The target is an AcrR family transcriptional regulator from Negativicoccus succinicivorans.

Target sequence: MKDKILKTAEKVITRRGTKFTMDELAAALNMSKRTLYEQFASKEELIETIFLVRMDRWEEYHHKLMEDAEIPVERFLHDYFIPSSKDYTIVTSELLGLLLRHYPNVKEKLLARSENEWERLEAYLTRQKEAGNIETPDIQVLIFILQSLMVFATSKYVENNDAKQYMKSLEDSIAVVLTGILPKK

Starting minibinder sequence: NDDDNLIIFREKEPDLELTIVYDKDTGEIRIVLFFFNKDGRPLFVLFITISEDGEVQVFEAGPGPLAISFDD

Here is the predicted structure of the unmutated complex.
């Protein structure tokens, strides 16, 4: 089962970092190395699949939020950028370092997937504007502002603040944006 | 004065900005990774903190690879 192999590999990476071997993974799964290689032809393919499946689930999560008519746009924007900690996973910096230095093709695919999610957000916000749920002269400017808030919060706070202060600053910034785009009543 | 307690390393590539901060007073390591598209617009950011005891916390903003796990 590929899904079981992926779950176990994440646990091994969390403990061992990216220096784990396929033999160690096979042992953790109680399977032969041959059986493991029948599912994943290489360690590189395994690591690529971990990242691509995570992006697939991220895209499904966004789709669920965008399709839920019970979620008002102000809660949607919060949940889109500040997801619940229960949906949060831990992947070591070693896995990301491996991605960045050793798997540039996977990185390129992840960045393209992330840009596509921004395009889907733009489409969603356009529909919200057409429905009268937000008021803004330019959706492209709104997207650019949302992207820029991530840079602002990090560049100002990373040296003097922790990740929780960053997330709070981002959350507060989104709240300010919302006061400017929600219909007056 | 604030810099006396912090060791800061920063590296920048076209699609990535890395910042590592080591707080000498607490032993905490903070790692921030920004990812950018070809036009230089930010796509997502990761915050990774490693406590003196080795406990790791990860936060993600924007659509990146860490927000959703395989856990049941």
């Amino acid at each position: 089962m590929k899904d079981k192999i992926l779950k176990t590999a994440e646990k091994v990476i969390t403990r061992r970092g990216t220096k784990f071997t396929m033999d160690e993974l096979a042992a953790a799964l109680n399977m032969s190395k041959r059986t493991l290689y029948e599912q994943f032809a290489s360690k590189e393919e395994l690591i690529e699949t971990i990242f691509l499946v995570r992006m697939d689930r991220w895209e499904e999560y966004h789709h669920k939020l965008m399709e839920d008519a019970e979620i008002p746009v102000e809660r949607f924007l919060h949940d889109y950028f500040i997801p619940s900690s229960k949906d949060y996973t831990i992947v070591t910096s070693e896995l990301l370092g491996l991605l960045l230095r050793h798997y540039p093709n996977v990185k390129e695919k992840l960045l393209a997937r992330s840009e596509n999610e921004w395009e889907r957000l733009e489409a969603y916000l356009t529909r919200q504007k057409e429905a009268g749920n937000i008021e803004t002269p330019d959706i492209q400017v709104l997207i650019f502002i949302l992207q820029s808030l991530m840079v602002f919060a990090t560049s100002k706070y990373v040296e003097n603040n922790d990740a929780k202060q960053y997330m709070k600053s981002l959350e507060d910034s989104i709240a300010v944006v919302l006061t400017g785009i929600l219909p007056k009543k | 004065n604030d810099d006396d307690n912090l060791i800061i390393f920063r590296e920048k590539e076209p699609d990535l900005e890395l910042t590592i901060v080591y707080d000498k007073d607490t032993g905490e390591i903070r790692i921030v990774l920004f990812f950018f598209n070809k036009d230089g617009r930010p796509l997502f950011v990761l915050f990774i903190t490693i406590s003196e005891d080795g406990e790791v916390q990860v936060f993600e903003a924007g659509p990146g690879p860490l927000a959703i796990s395989f856990d049941d």

Every structure here, and every verdict on whether an edit strengthens, weakens or preserves binding, is computed rather than measured.

What does Pro65Phe, in a binder loop, do to the starting design? The variant is expected to be a weaker binder, so the start remains the baseline, the best design so far. Pro65 rests against the target's Phe51, Met55 and Leu110. Phenylalanine is also nonpolar, but it may be too bulky here, or the loop may need proline's rigidity. The variant cannot be placed reliably, so both readings are tentative.

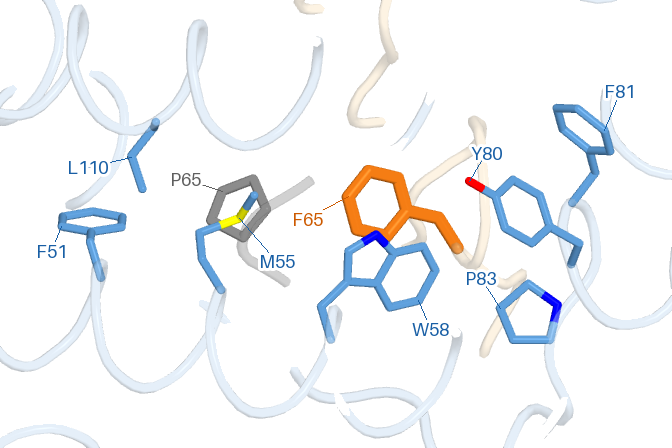
Pro65Phe is overlaid on the baseline's pose near target Phe51, Met55 and Leu110, with the old side chain gray, the new one orange and target residues blue. Dashes in these pictures mark polar contacts in a single prediction; the discussion ignores those that don't recur across predictions.

What about Pro65Gln together with Leu66Trp next door? Again a weaker binder is expected, and neither edit is kept. Glutamine puts a polar amide where proline met hydrophobic side chains, while tryptophan greatly enlarges a residue that lay against target Val91. Either could be responsible, and the new contacts are uncertain.

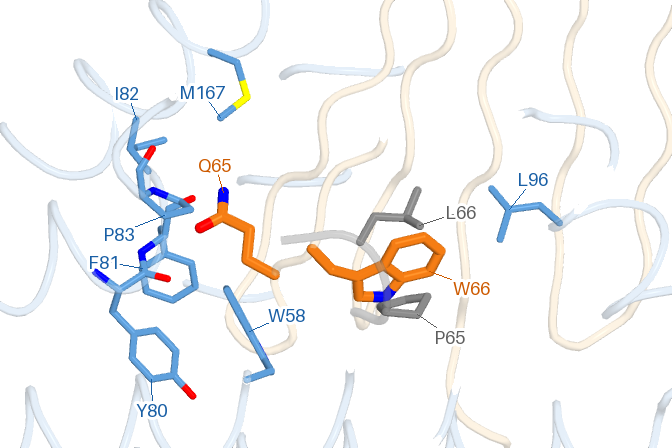
Pro65Gln and Leu66Trp are overlaid on the baseline's pose, with target Trp58, Phe81 and Leu96.

How does Pro65Glu fare alone? It is expected to be a far weaker binder and is dropped. No dependable pose emerges, but burying a charge beside target Phe51, Met55 and Leu110 would probably be costly. With aromatic, polar and charged replacements all falling short, this site appears to prefer proline's compact ring.

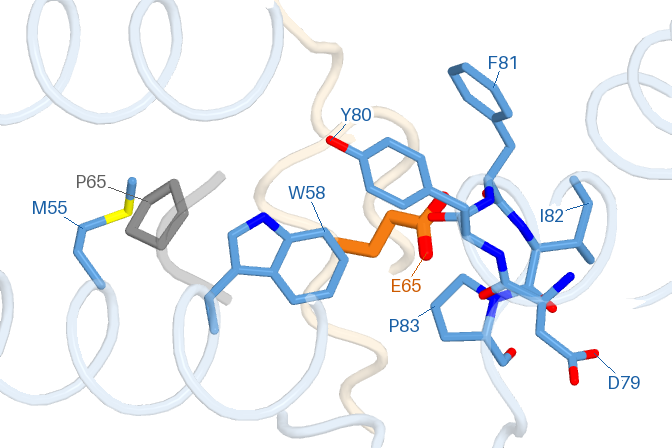
Pro65Glu is overlaid on the baseline's pose near target Met55, Trp58 and Tyr80.

What follows from Val21Leu, on the binder's second strand? The prediction is a weaker binder, so valine stays. Val21 only grazes target Val158, and the variant's placement is unclear, so the contacts do not explain the loss. Valine's branching close to the backbone may simply suit the strand better.

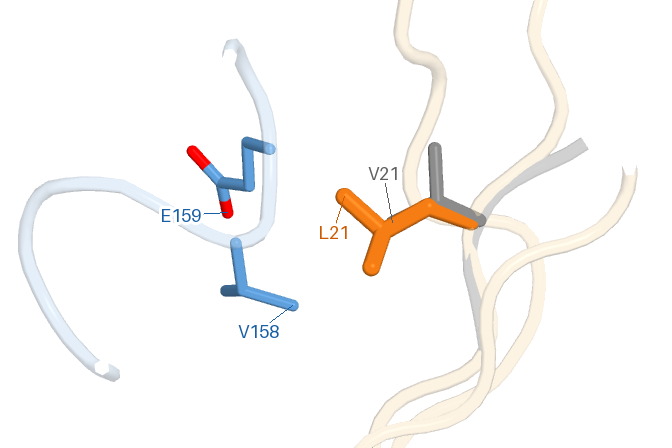
Val21Leu is overlaid on the baseline's pose beside target Val158 and Glu159.

Does Ile8Tyr, on the first strand, make a difference? Predicted binding is about the same, and the baseline stands. Isoleucine has no consistent contact with the target, whereas the longer tyrosine reaches its Val158. Other contacts come and go, so one added touch need not improve the whole interface.

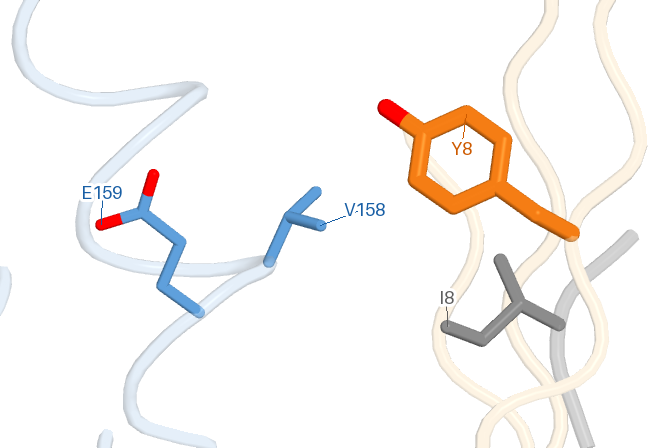
Ile8Tyr is shown with target Val158 and Glu159.

What happens with Ala67Lys, in the binder's final loop? This variant is expected to bind about as well as the baseline and is not adopted. Alanine skims target Trp58, Tyr88 and Thr89. Lysine lies along Trp58 and hydrogen-bonds to the backbone of target Tyr80, but the cost of immobilizing such a flexible side chain may cancel the benefit.

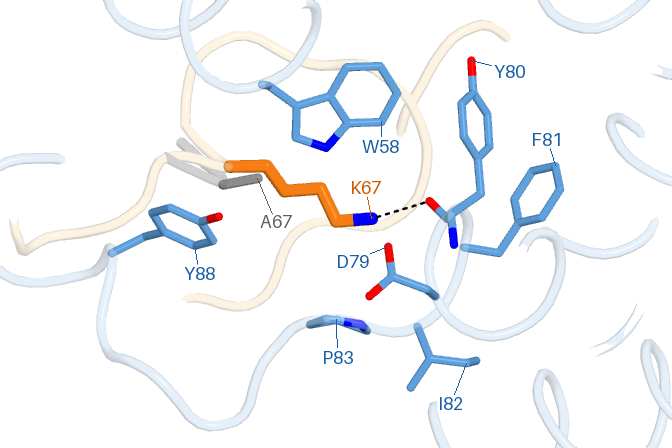
Ala67Lys is shown with target Trp58, Tyr80 and Tyr88.

How does the design respond to Ala61Phe, on the fifth strand? It is expected to be a stronger binder, and it becomes the baseline. Alanine touches target Tyr166, while the phenyl ring reaches Phe81, Met150 and Leu170 on the target's helices. It probably fills a hydrophobic hollow that a methyl group leaves mostly empty. Farther away, binder Arg30 gains a hydrogen bond to the backbone of target Val158.

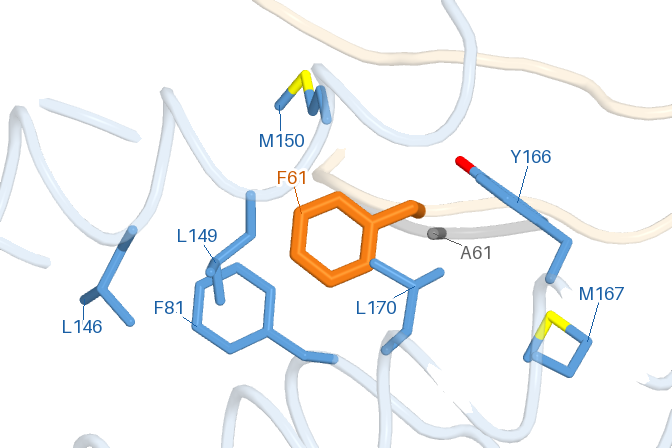
Ala61Phe is shown among target Phe81, Met150, Tyr166 and Leu170.

With Phe61 in place, what does Leu46Ile do on the fourth strand? A stronger binder is expected, and the edit is carried forward. Both isomers press against target Leu96, so the partner alone does not explain the gain. Isoleucine may fit it better or steady the strand. Binder Arg30 also picks up contacts with target Tyr157, Asn160 and Asn161.

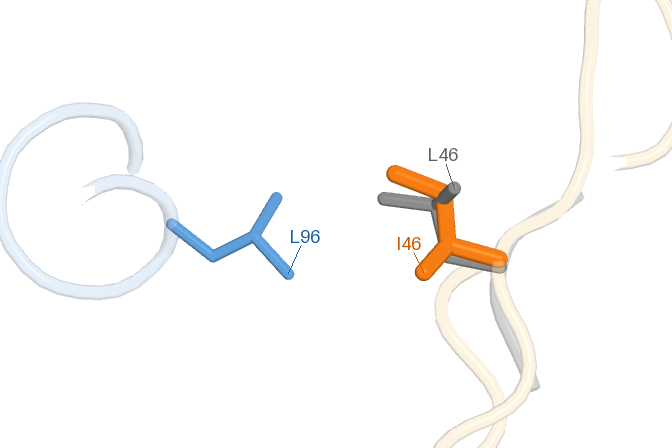
Leu46Ile is shown beside target Leu96.

What comes of Phe70Glu, near the binder's C-terminus? Expected binding is essentially unchanged, and Phe70 is retained. The ring lies against target Glu10, Arg54 and Arg57, while glutamate finds no lasting partner. Losing this packing costs little, which suggests that the tail's tip contributes little.

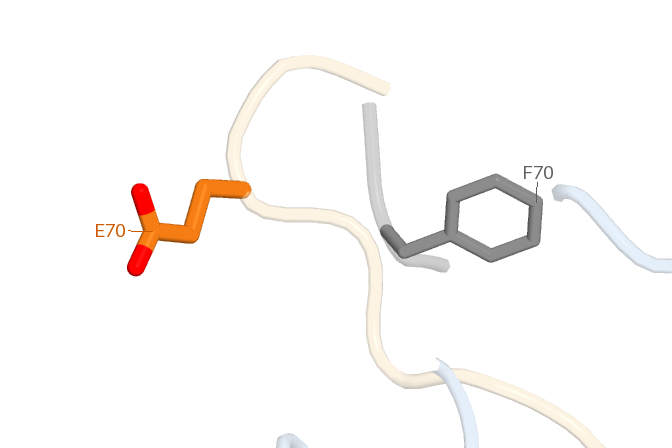
Phe70Glu is shown with the old binder overlaid on the new pose and no target residue close enough to draw.

And Asn37Ser, in the loop after the third strand? The variant is expected to be neither a stronger nor a weaker binder, so the baseline holds. Asparagine hydrogen-bonds to target Glu115, whereas the shorter serine touches it without the bond. Water competes for such polar groups, which may be why the bond seems dispensable.

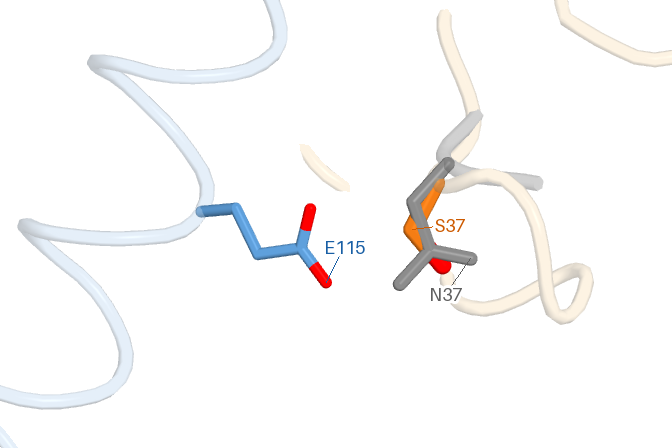
Asn37Ser is shown beside target Glu115.

What if Phe35Leu on the third strand is paired with Phe59Met on the fifth? A far weaker binder is expected, and both edits are discarded. In the baseline, Phe35 sits against target Leu100 and Leu111, and Phe59 against target Met167. The replacements stay hydrophobic but give up broad, flat rings that may be needed to cover these surfaces. The variant has no trustworthy pose, and the loss cannot be assigned to either edit.

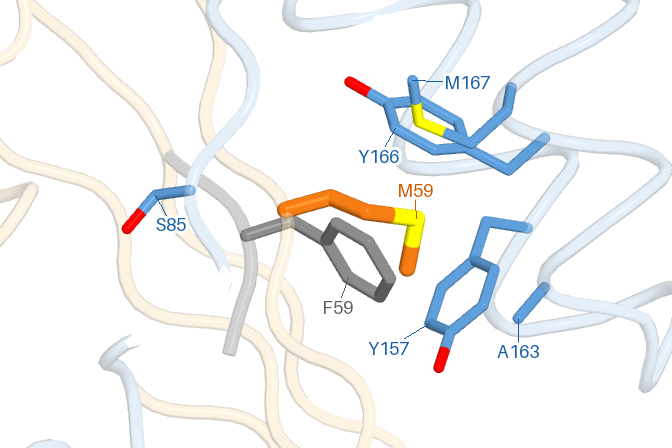
Phe59Met is shown with target Ala163, Tyr166 and Met167.

How do Phe34Val, on the third strand, and Arg41Ser, in the following loop, fare together? The pair is expected to make a far weaker binder and is rejected. Phe34 spans target Met150, Val151 and Thr154, but valine keeps only Thr154. Binder residue 41 just brushes target Gln147 either way. Lost hydrophobic coverage at position 34 is a plausible cause, though removing arginine's charge could also matter.

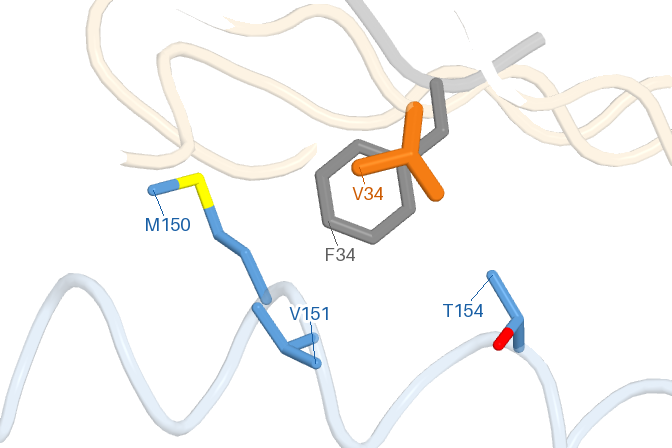
Phe34Val is shown with target Met150, Val151 and Thr154.

What about Phe34Leu combined with Glu60Gln on the fifth strand? This design is expected to be a stronger binder, and both edits enter the baseline. Leucine gives up target Val151 and Thr154 but, unlike the shorter valine, keeps Met150, hinting that this is the contact that matters. Binder residue 60 loses its charge and trades a faint touch on target Pro83 for one on Trp58. Binder Leu66 also gains a backbone hydrogen bond to that tryptophan. Neither edit is tested alone, so neither can take the credit.

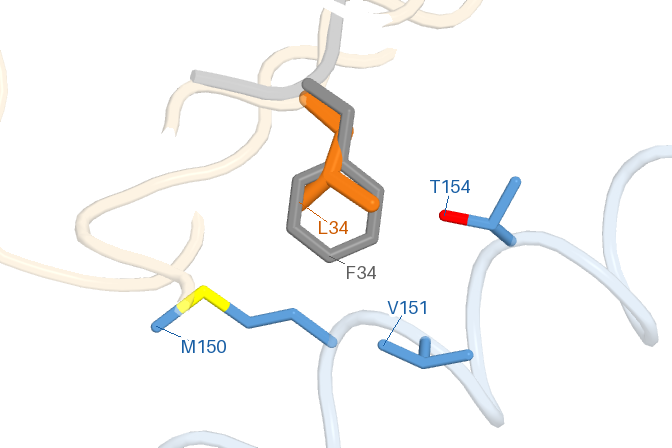
Phe34Leu is shown with target Met150, Val151 and Thr154.

What does Leu33Ala do, one step back along the third strand? Binding is predicted to stay about level, and leucine remains. Leu33 meets target Leu100, while alanine meets Leu96 instead. Elsewhere, binder Arg10 gains a salt bridge to target Glu159 as binder Arg30 loses contacts with target Tyr157 and Asn160, shifts that may offset each other.

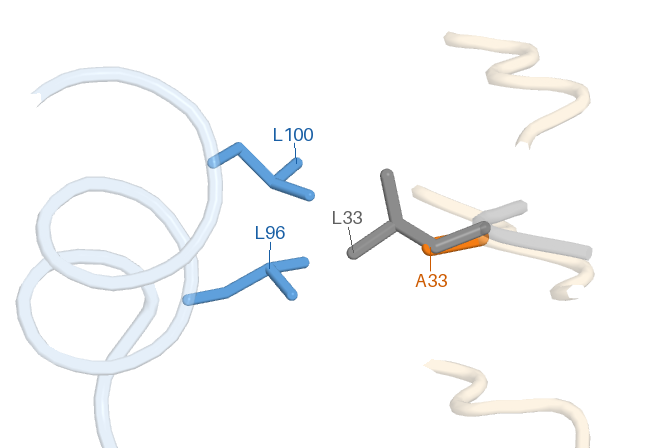
Leu33Ala is shown with target Leu96 and Leu100.

How about reversing a first-strand charge with Arg10Glu? No real change in binding is expected, and the edit is left behind. Arginine only skirts target Val158, and glutamate makes no persistent contact. The position seems too peripheral for its charge to count for much.

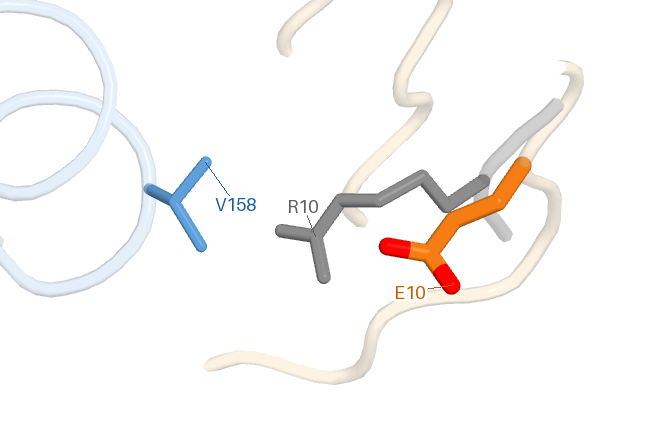
Arg10Glu is shown near target Val158.

Back on the fifth strand, what is the effect of Gln60Phe? The result is expected to be a far weaker binder, so glutamine stays. Where glutamine hardly reaches target Trp58, the ring settles against target Val91. Although some other contacts form, binder Leu34 loses target Met150, and binder Pro63 loses its backbone hydrogen bond to target Ser114. The added bulk may push the binder out of its better seating.

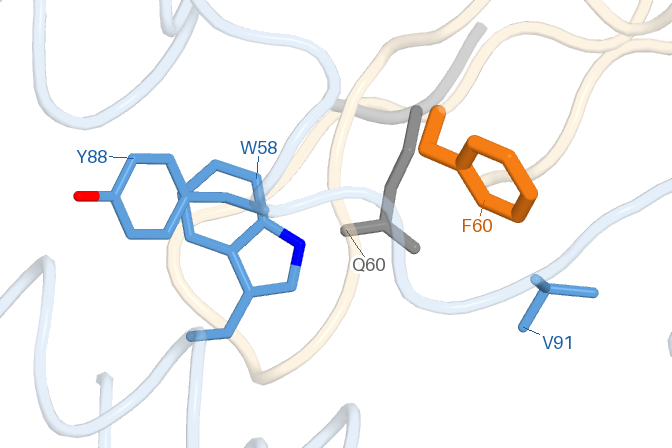
Gln60Phe is shown with target Trp58, Tyr88 and Val91.

What happens when Glu28Thr, on the third strand, accompanies Pro63Lys in the final loop? A weaker binder is expected, and the baseline is unchanged. Glu28 has only a glancing contact with target Asn161, which threonine lacks. Pro63 nestles against target Ser114, Glu117 and Trp118, with a backbone hydrogen bond to Ser114. Lysine surrenders these and merely grazes target Trp58, His62 and Tyr80. Losing proline is the likelier cause, though the pairing leaves that unproven.

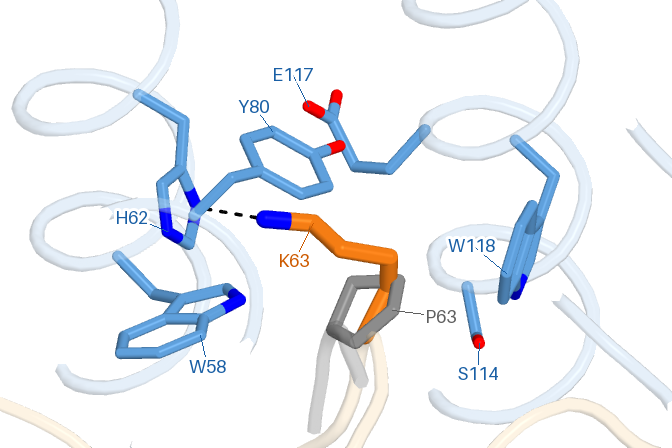
Pro63Lys is shown with target Trp58, Ser114, Glu117 and Trp118.

What does Glu28Tyr do by itself? It is expected to be a comparable binder and is not taken up. Glutamate's marginal contact with target Asn161 disappears, and tyrosine finds no stable replacement. This tolerance at position 28 supports the inference that Pro63Lys caused the previous loss.

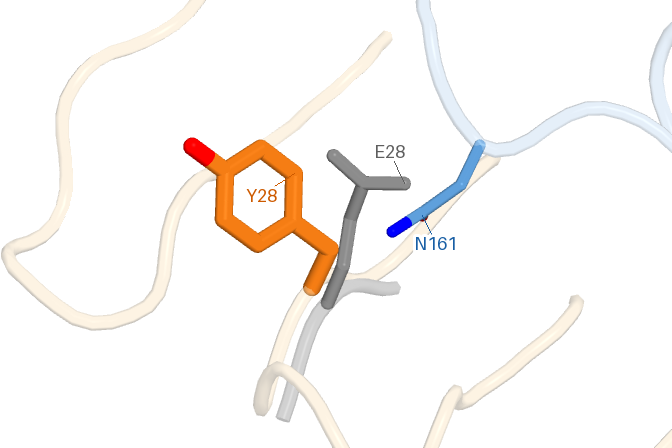
Glu28Tyr is shown near target Asn161.

The best design overall carries Phe34Leu, Leu46Ile, Glu60Gln and Ala61Phe. It is expected to be a far stronger binder than the start, and its interface is modelled with confidence.

Final sequence: NDDDNLIIFREKEPDLELTIVYDKDTGEIRIVLLFFNKDGRPLFVIFITISEDGEVQVFQFGPGPLAISFDD

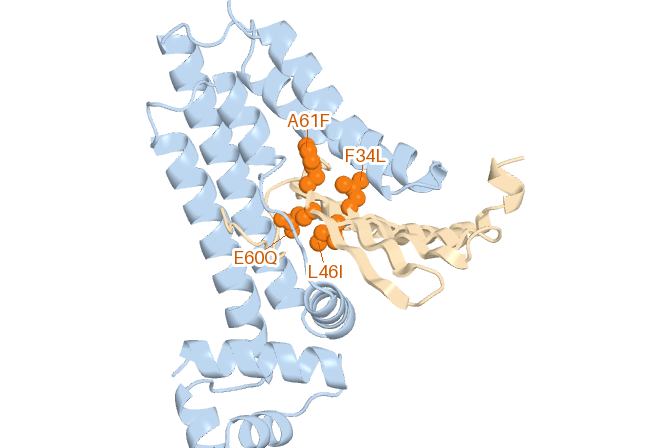
The whole final complex is shown with the target pale blue, the binder pale orange and the side chains that differ from the start as orange spheres.

The predictions favor a binder whose strands lay well-fitted hydrophobic side chains against the target's helices. That means an aromatic ring at position 61 for target Phe81, Met150 and Leu170, isoleucine at 46 against target Leu96, and valine at 21. With less certainty, since the evidence comes from paired edits, they favor a nonpolar residue at 34 long enough to reach target Met150, glutamine at 60, and keeping the phenylalanines at 35 and 59. In the final loop, they favor proline at 65 against target Phe51 and Leu110, and probably at 63 against target Ser114 and Trp118.

Binder positions 8, 10, 28, 33, 37, 67 and 70 tolerate the replacements tried, with little predicted gain or loss. The changes to avoid, by these predictions, are a bulky ring at 60, shortening 34 to valine, giving up the rings at 35 and 59 together, and replacing the prolines at 63 and 65, above all with a negative charge at 65.